Swapping side chains on a nanobody against a HlyU family regulator

The target is a HlyU family transcriptional regulator from Neptunomonas, or possibly one domain of it.

Target sequence: MSIINILTSLFSTKESREKNYQTEQYKGYVITAQPLSENGQYRINGTVTKDELSHNFIRADQFPSEALCQQETFRKAKLLIDQQGDSLFN

Its site centres on a loop running from Ala60 to Ser65 and a helix displaying Ala67, Leu68, Gln71, Glu72 and Arg75, with Gln41 on a nearby strand. The binder is a nanobody of 117 residues, numbered sequentially rather than by an antibody scheme.

Starting binder: QLQLVESGGGLVQAGGSLRLSCTASGSVYSMGWFRQGPGKEREFVAYIYISDGITYYADSVKGRFTISRDNAKNTLYLQMNSLKSEDTAVYYCAANRGETGYGAYVWGKGTRVTVSS

In silico complex, binder last:
């Protein structure tokens, strides 16, 4: 609950300044890559959604490129979906 | 301590090919190529994870560039085919020693590629 509220607030602030996150559909899920800009690098941050359900994940990994961070975020999300499926939302 | 040495840059006509090399002085977890064109910010080109060989490419180079590695020589390659004037840039090798991005990236000094029309 509190983590979701924090991420929602962060995304709302981000959304007012940056409109276009990259998304990818995978096995009925929607993956949204939302890299966090920190000290000239980008940290993995993403959201997996299905219907009205949502699961956010953040990793320690940082990259010197937003595009590279986006691609790795999608790969990690696909691994999570392959491993857990709808259990991501429990 | 980790050092990256690039080579293979030069002047080439549009439609031509070049192969860049980057030799690392020690163990790395992942390596890649980045480039900075005139008046532009540095951008991602291609990246490879050493242990499983997973690769990534910027959309602008997919189908034209191939990243590969010779593990015995600790050397990263970028085969660049069908070169265009917009590929003109200084190409930088970069490496990370840790899986999680732990620690800073190490950068080479770069090698200049100029594509003439």
């Amino acid at each position: 609950m509190s983590i979701i509220n924090i991420l929602t607030s962060l995304f709302s602030t981000k959304e007012s300044r940056e409109k276009n996150y990259q998304t990818e559909q995978y096995k009925g899920y929607v993956i949204t890559a939302q890299p966090l800009s920190e000290n000239g690098q980008y940290r993995i941050n993403g959201t997996v959604t299905k219907d009205e359900l949502s699961h956010n994940f953040i990793r320690a990994d940082q990259f010197p490129s937003e595009a590279l961070c986006q691609q790795e975020t999608f790969r990690k999300a696909k691994l999570l979906i392959d491993q857990q499926g709808d259990s991501l939302f429990n | 301590q980790l050092q990256l040495v690039e080579s293979g840059g030069g002047l080439v006509q549009a439609g031509g090919s070049l192969r860049l090399s980057c030799t690392a002085s020690g163990s790395v977890y992942s390596m890649g190529w980045f480039r900075q064109g005139p008046g532009k910010e540095r951008e991602f080109v291609a990246y490879i994870y050493i242990s499983d060989g997973i690769t990534y490419y910027a959309d602008s180079v997919k189908g034209r560039f191939t990243i590969s590695r010779d593990n015995a020589k600790n050397t990263l390659y970028l085969q660049m085919n069908s070169l265009k004037s917009e590929d003109t840039a200084v190409y930088y090798c970069a490496a990370n020693r840790g899986e999680t991005g732990y620690g800073a990236y190490v950068w080479g000094k770069g090698t200049r590629v100029t594509v003439s029309s």

At the outset, binder residues Phe44, Tyr47, Tyr49, Ile54, Tyr56 and Tyr57 meet the helix, while Phe34, Thr100, Tyr105 and Trp107 meet the loop. Every swap is made in the binder, on the best design so far, called the incumbent. All structures and effects on binding here are a model's predictions, presumably reasonable but not measured.

1. Is it true, as a colleague thinks, that Y49W with T100E binds more poorly than the starting design? Result: Yes, predicted binding is weaker. Binder Tyr49 lies against the target's Glu72 and hydrogen bonds to it, while binder Thr100 pairs backbones with target Asp61. After the swaps, the model cannot place the binder reliably. A bulkier ring or a new negative charge near the target's aspartate could be responsible.

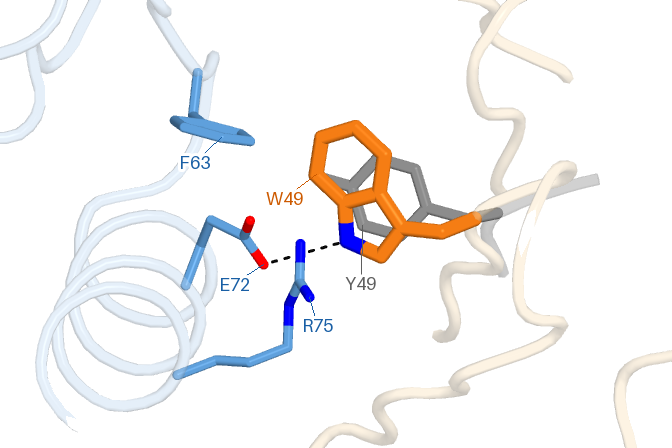
Y49W beside target Phe63, Glu72 and Arg75, with the old side chain gray, the new one orange and target residues blue. Dashes in these pictures mark polar contacts in a single prediction; some don't hold up in repeat predictions, and the text doesn't count them.

2. Is N96T with Y102S an improvement over the incumbent? Result: No, it is predicted to be a step backward. Neither Asn96 nor Tyr102 in the binder keeps a steady hold on the target, yet replacing them leaves the binding mode uncertain. The contacts do not explain the loss.

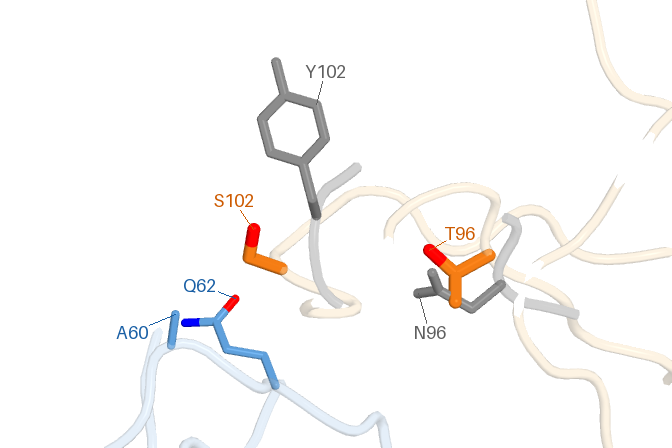
Y102S and N96T, shown with target Ala60 and Gln62.

3. Does G101V leave binding unchanged? Result: No, modelled binding goes down. Binder Gly101 only grazes the target's Gln62, and the valine design has no dependable docked position. Glycine allows backbone angles that a branched residue resists, so this binder loop may need its flexibility, or may simply lack room for a side chain.

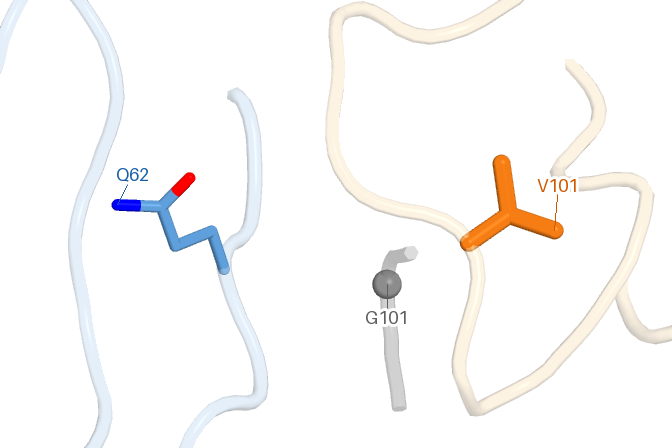
G101V laid onto the earlier design's pose, next to target Gln62.

4. Is my colleague right that I54W with Y105R binds less well than the incumbent? Result: Yes, the prediction agrees. Binder Ile54 rests against target Arg75, and binder Tyr105 covers the target's Phe63 and Pro64 while hydrogen bonding to the backbone of its Gln62. The new design yields no trustworthy complex. Arginine is plausibly a poor match for that nonpolar patch, though the large tryptophan could also interfere.

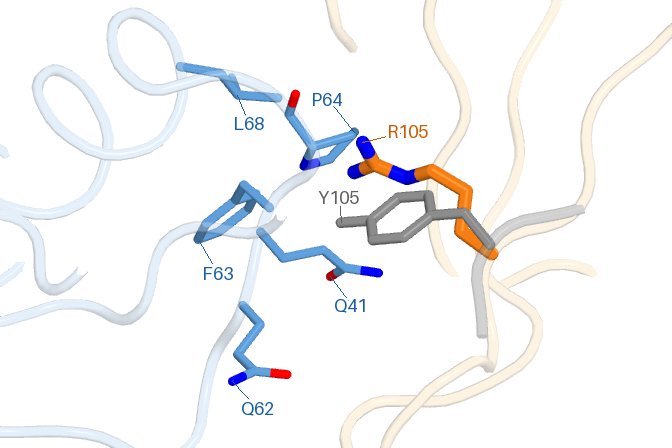
Y105R laid onto the earlier design's pose, among target Gln62, Phe63 and Pro64.

5. Does E99R with Y105W improve on the incumbent? Result: No, computed binding falls. Binder Glu99 just brushes target Asp61, so arginine might seem a natural partner there, and tryptophan keeps an aromatic ring for the target's Phe63 and Pro64. Still, no clear binding mode emerges. Tryptophan may fail to reproduce tyrosine's fit and hydrogen bond, but the swaps cannot be judged separately.

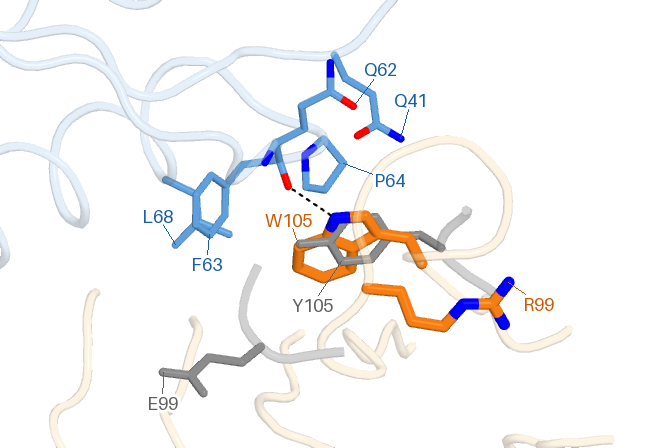
Y105W and E99R, with target Gln62, Phe63 and Pro64.

6. Does Y49L leave binding as it is? Result: No, predicted binding goes up by a large margin. Binder Leu49 gives up the tyrosine's hydrogen bond and packing with target Glu72, and only skims that residue and Arg75. Elsewhere, binder Asp52 gains a salt bridge to target Arg75, while binder Phe44 loses touch with target Ala67. The smaller side chain may let the binder settle so that the charges can pair, which would outweigh the lost hydrogen bond. This design becomes the incumbent.

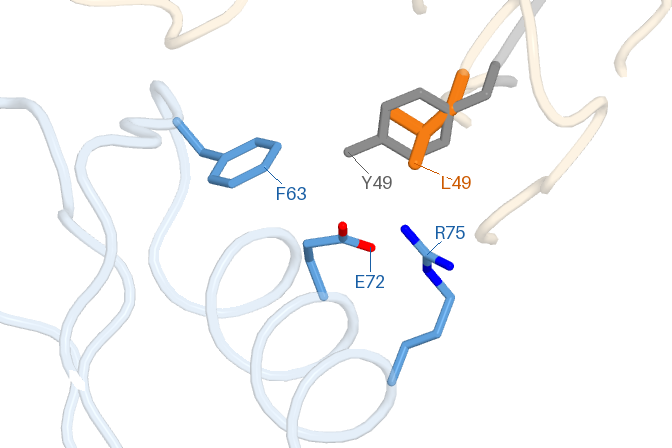
Y49L, with target Phe63, Glu72 and Arg75.

7. Does I54Q with T100A bind more poorly than the incumbent, as my colleague suspects? Result: Yes, it is predicted to bind far more poorly. In the incumbent, binder Ile54 leans on target Arg75, and binder Thr100 now sits against target Ala60. The swaps make one side chain polar and shorten the other, and the binder's placement becomes unreliable. Either could remove useful packing.

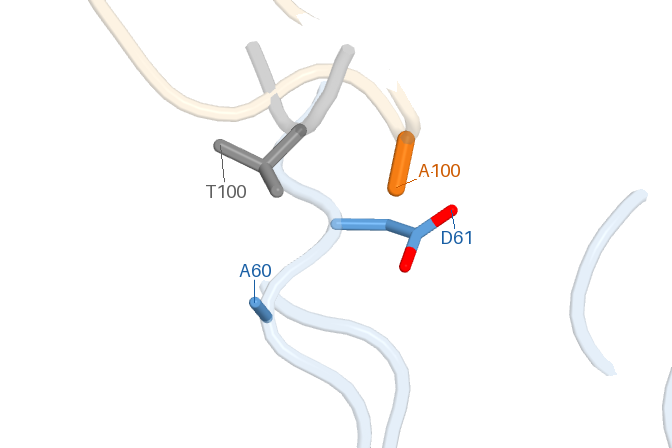
T100A, beside target Ala60 and Asp61.

8. Is Y56T with G103S a step up from the incumbent? Result: No, it is a large step backward in the model. Binder Tyr56 spreads across target Leu68, Gln71 and Glu72 and hydrogen bonds to Glu72 and Arg75, whereas binder Gly103 hardly reaches target Gln41 and Gln62. No convincing complex remains. Threonine is probably too short to span the helix as tyrosine does, although the serine may contribute.

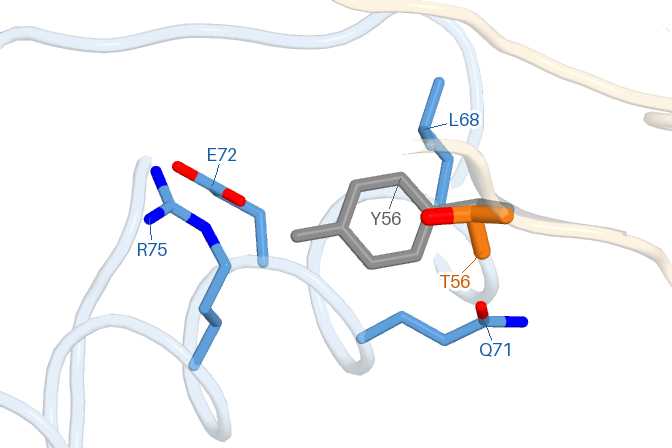
Y56T laid onto the earlier design's pose, with target Leu68, Gln71, Glu72 and Arg75.

9. Is binding unchanged by L49Q with Y105L? Result: No, computed binding drops sharply. Binder Leu49 makes only glancing contact with the helix, but binder Tyr105 nestles against target Gln41, Phe63 and Pro64 and bonds to the Gln62 backbone. The model finds no firm arrangement after the swaps. Losing both ring and hydroxyl is a likely cause, with the polar glutamine another candidate.

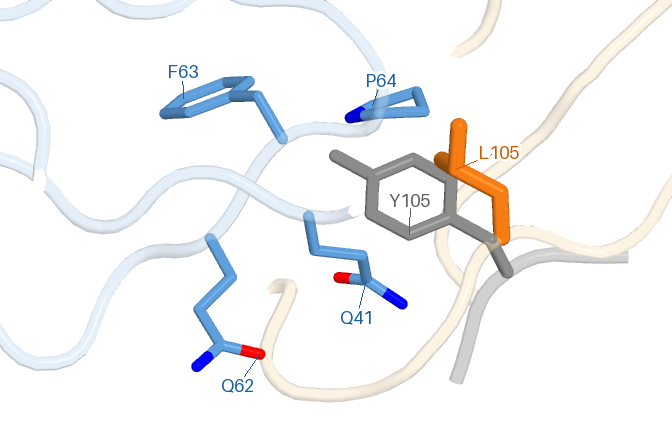
Y105L laid onto the earlier design's pose, with target Gln41, Gln62, Phe63 and Pro64.

10. Is it true, as my colleague thinks, that Y47I with L49F weakens binding? Result: Yes, predicted binding is much weaker. Binder Tyr47 presses on target Leu68, while binder Leu49 lightly meets target Glu72 and Arg75. With both replaced, the docking is uncertain. Phenylalanine may bring back the bulk that Y49L removes, and isoleucine may cover the target's leucine less well.

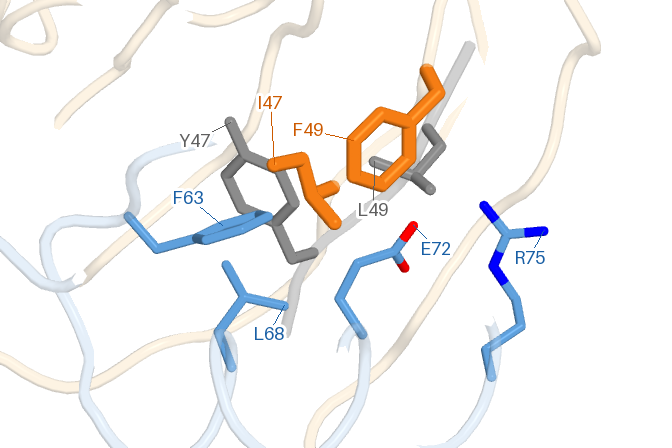
L49F and Y47I, with target Phe63, Leu68, Glu72 and Arg75.

11. Is T55I with E99A an improvement over the incumbent? Result: Yes, a predicted improvement. Binder position 55 has no lasting target contact before or after, and Ala99 gives up the glutamate's faint touch on target Asp61. Binder Phe44 gains packing against target Ala67 and Gln71, though binder Asp52 comes near the like charge of target Glu72. Removing an acid beside the target's aspartate may ease repulsion, but neither swap is tested alone. Both carry forward.

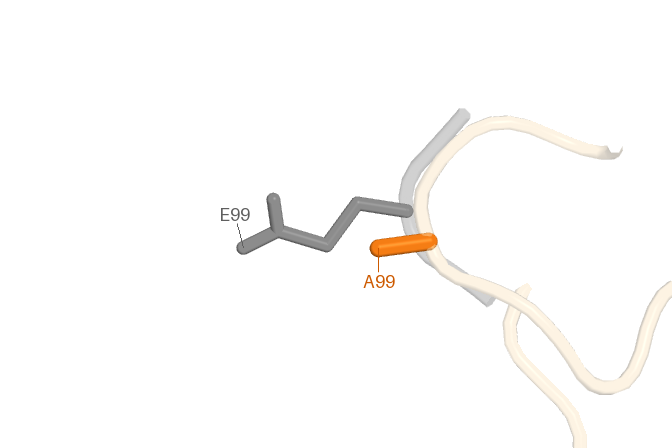
E99A, with no target residue close enough to be drawn.

12. Does Y105D leave binding unchanged? Result: No, modelled binding goes down steeply. Without binder Tyr105 lying against target Gln41, Phe63 and Pro64 and bonding to the Gln62 backbone, the complex cannot be predicted with confidence. This lone swap ties the loss to position 105, where a short, charged side chain presumably suits the largely nonpolar surface poorly.

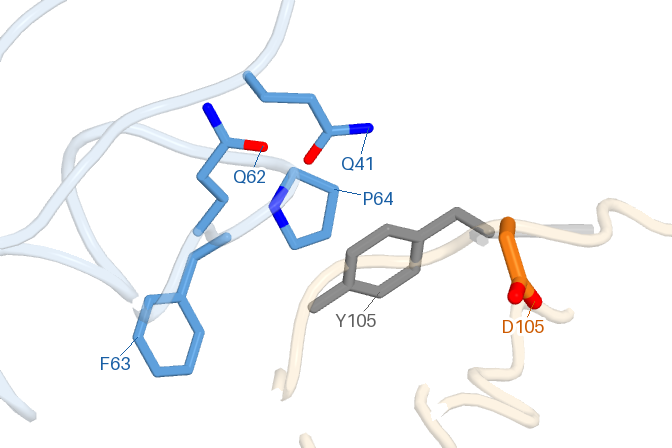
Y105D, with target Gln41, Gln62, Phe63 and Pro64.

13. Is my colleague right to expect weaker binding from I54T with Y102S? Result: Yes, computed binding is weaker. Binder Thr54 still rests on target Arg75, but where binder Tyr102 now packs against target Gln62, serine only grazes that residue and Ala60. Binder Gly103 gains a backbone hydrogen bond to target Gln41, and binder Asp52 is no longer close to target Glu72. Those apparent benefits seem too small to offset the reduced side chains.

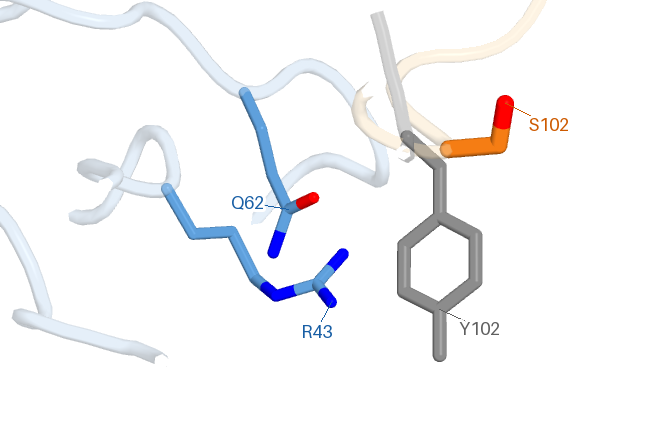
Y102S, with target Arg43 and Gln62.

14. Does Y47L with Y102V improve on the incumbent? Result: No, it is predicted to be a major step backward. Binder Leu47 keeps contact with target Leu68, and binder position 102 shifts from target Gln62 to Ala60. Hydrogen bonds appear from binder Tyr29 to target Asp61, and from the backbones of binder Gly103 and Tyr105 to target Gln41. However, binder Phe44 leaves target Ala67 and Gln71, and binder Tyr56 loses its bond to target Arg75. Gains elsewhere apparently cannot make up for a looser hold on the helix.

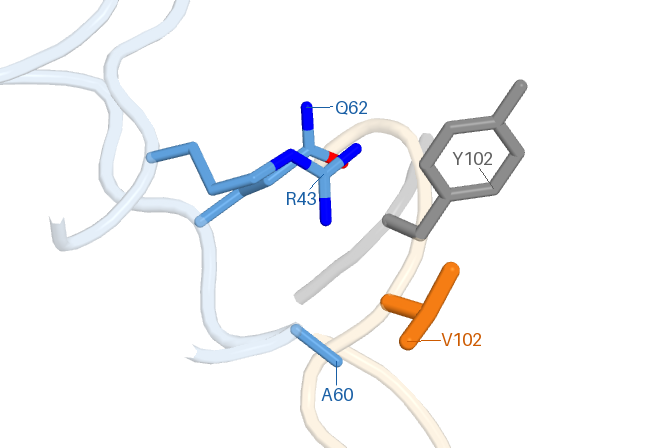
Y102V, with target Arg43, Ala60 and Gln62.

15. Does binding stay the same with I54Q and G103T? Result: No, predicted binding goes down. Binder Gln54 lies against target Arg75, as isoleucine does. Binder position 103 goes from skimming target Gln41 and Gln62 to a backbone hydrogen bond with Gln41, and binder Tyr105 adds packing on target Gln62. These contacts do not account for the decline.

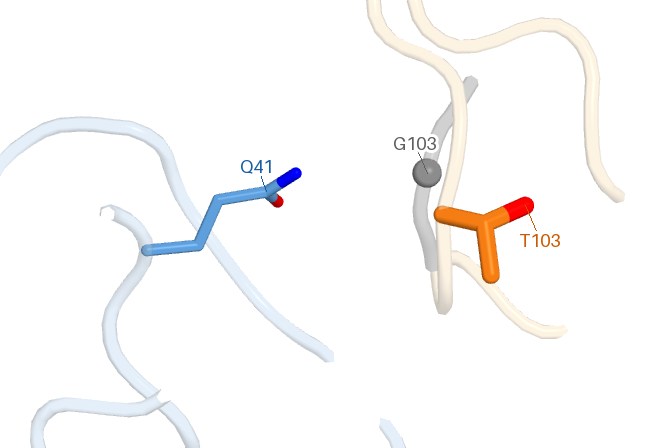
G103T, beside target Gln41.

16. Does Y102T with Y105R bind more poorly than the incumbent, as my colleague believes? Result: Yes, far more poorly in the prediction. The swaps remove binder rings that rest on target Gln62 and on Gln41, Phe63 and Pro64, and the binder has no well-defined position afterward. This fits a preference for tyrosine at 105, though the threonine may share the blame.

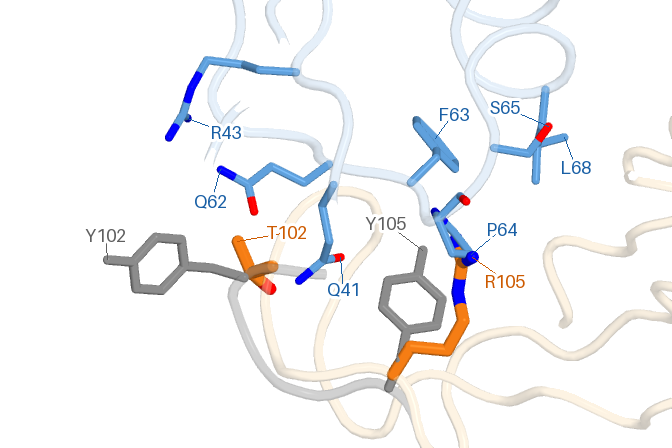
Y105R and Y102T laid onto the earlier design's pose, with target Gln41, Arg43, Gln62, Phe63 and Pro64.

17. Is I54Q alone an improvement over the incumbent? Result: No, it is a large step backward in computed binding. Both side chains pack against target Arg75, so the contacts offer no explanation. Perhaps isoleucine's nonpolar surface better suits the hydrocarbon stem of that arginine. The loss exceeds that in design 15, suggesting that G103T is not the main problem there.

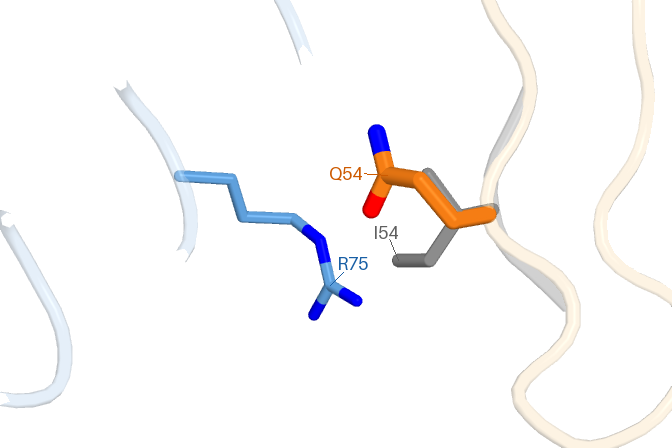
I54Q, beside target Arg75.

18. Does Y102V alone leave binding unchanged? Result: Yes, predicted binding is about the same, and the incumbent stays. Valine rests against target Gln62 just as tyrosine does, so binder position 102 does not seem to need a ring. That points to Y47L, alone or in combination, as the source of the loss in design 14.

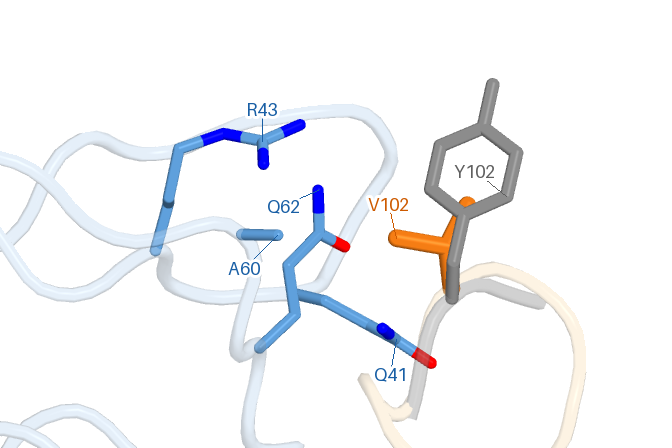
Y102V, with target Gln41, Arg43, Ala60 and Gln62.

19. Is it true, as my colleague thinks, that T100D with Y102R binds more poorly than the incumbent? Result: No, it is predicted to bind more strongly. Binder Thr100 packs against target Ala60 and pairs backbones with Gln62, whereas Asp100 merely brushes target Ala60 and Asp61. Binder Arg102 likewise trades packing on target Gln62 for light contact with it and Ala60. Meanwhile, binder Tyr105 gains packing on target Gln62. The binder loop may settle more favorably, but the contacts explain little and neither swap can take sole credit. Both are kept.

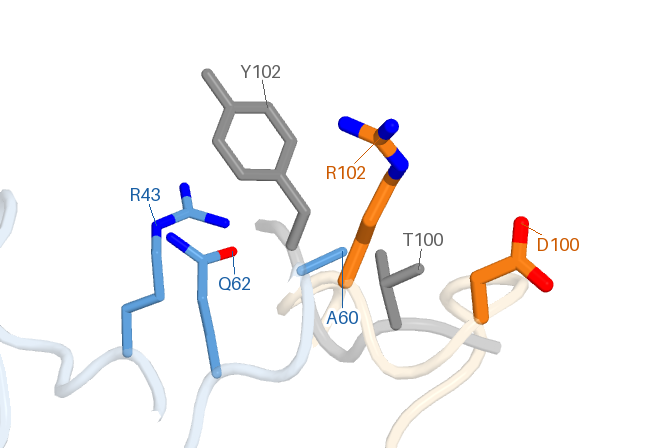
Y102R and T100D, with target Arg43, Ala60 and Gln62.

Design 19 is the best of the series. It carries Y49L, T55I, E99A, T100D and Y102R, has a confidently modelled interface, and is predicted to bind far better than the start.

Final binder: QLQLVESGGGLVQAGGSLRLSCTASGSVYSMGWFRQGPGKEREFVAYILISDGIIYYADSVKGRFTISRDNAKNTLYLQMNSLKSEDTAVYYCAANRGADGRGAYVWGKGTRVTVSS

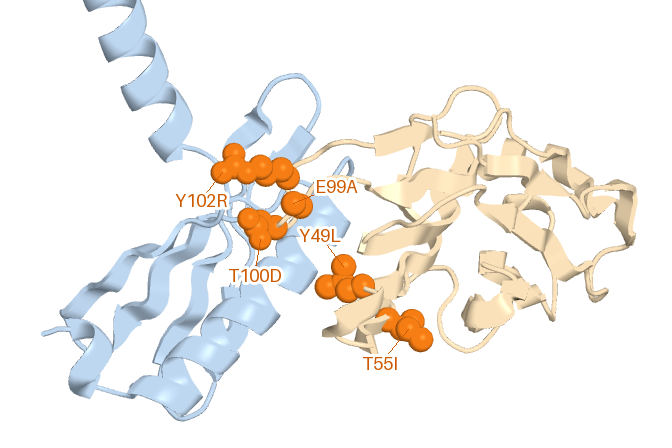
The whole final complex, with the target pale blue, the binder pale orange and side chains that differ from the start as orange spheres.

So what does this target want from a binder? Along its helix, the predictions favor aromatic and nonpolar cover with well-placed polar groups. Binder Phe44, Tyr47 and Tyr56 gather around target Leu68, with Tyr56 also hydrogen bonding to target Glu72 and Arg75, and the backbone of binder Tyr57 holds target Gln71. The target's Arg75 also takes a salt bridge from binder Asp52 and packing from binder Ile54, where isoleucine is much preferred to glutamine. At binder position 49, leucine fares far better than tyrosine despite touching the target less.

On the target's loop, the predictions favor rings around Pro64, supplied by binder Phe34, Tyr105 and Trp107. Tyr105 combines packing with a hydrogen bond to the target backbone, and every design that replaces it falls behind. Binder Gly101 and Gly103 bond to target Gln62 through their backbones. There is more freedom at binder positions 55, 99, 100 and 102, where Ile55 with Ala99, and Asp100 with Arg102, are favored as pairs.

The clearest things to avoid in the binder, each predicted to weaken binding on its own, are glutamine at 54, valine at 101 and aspartate at 105. Removing the ring at 47 or 56, or putting another ring at 49, also looks unfavorable, though that evidence comes from paired swaps. The predictions favor keeping the hold on the helix even when loosening it brings extra hydrogen bonds elsewhere.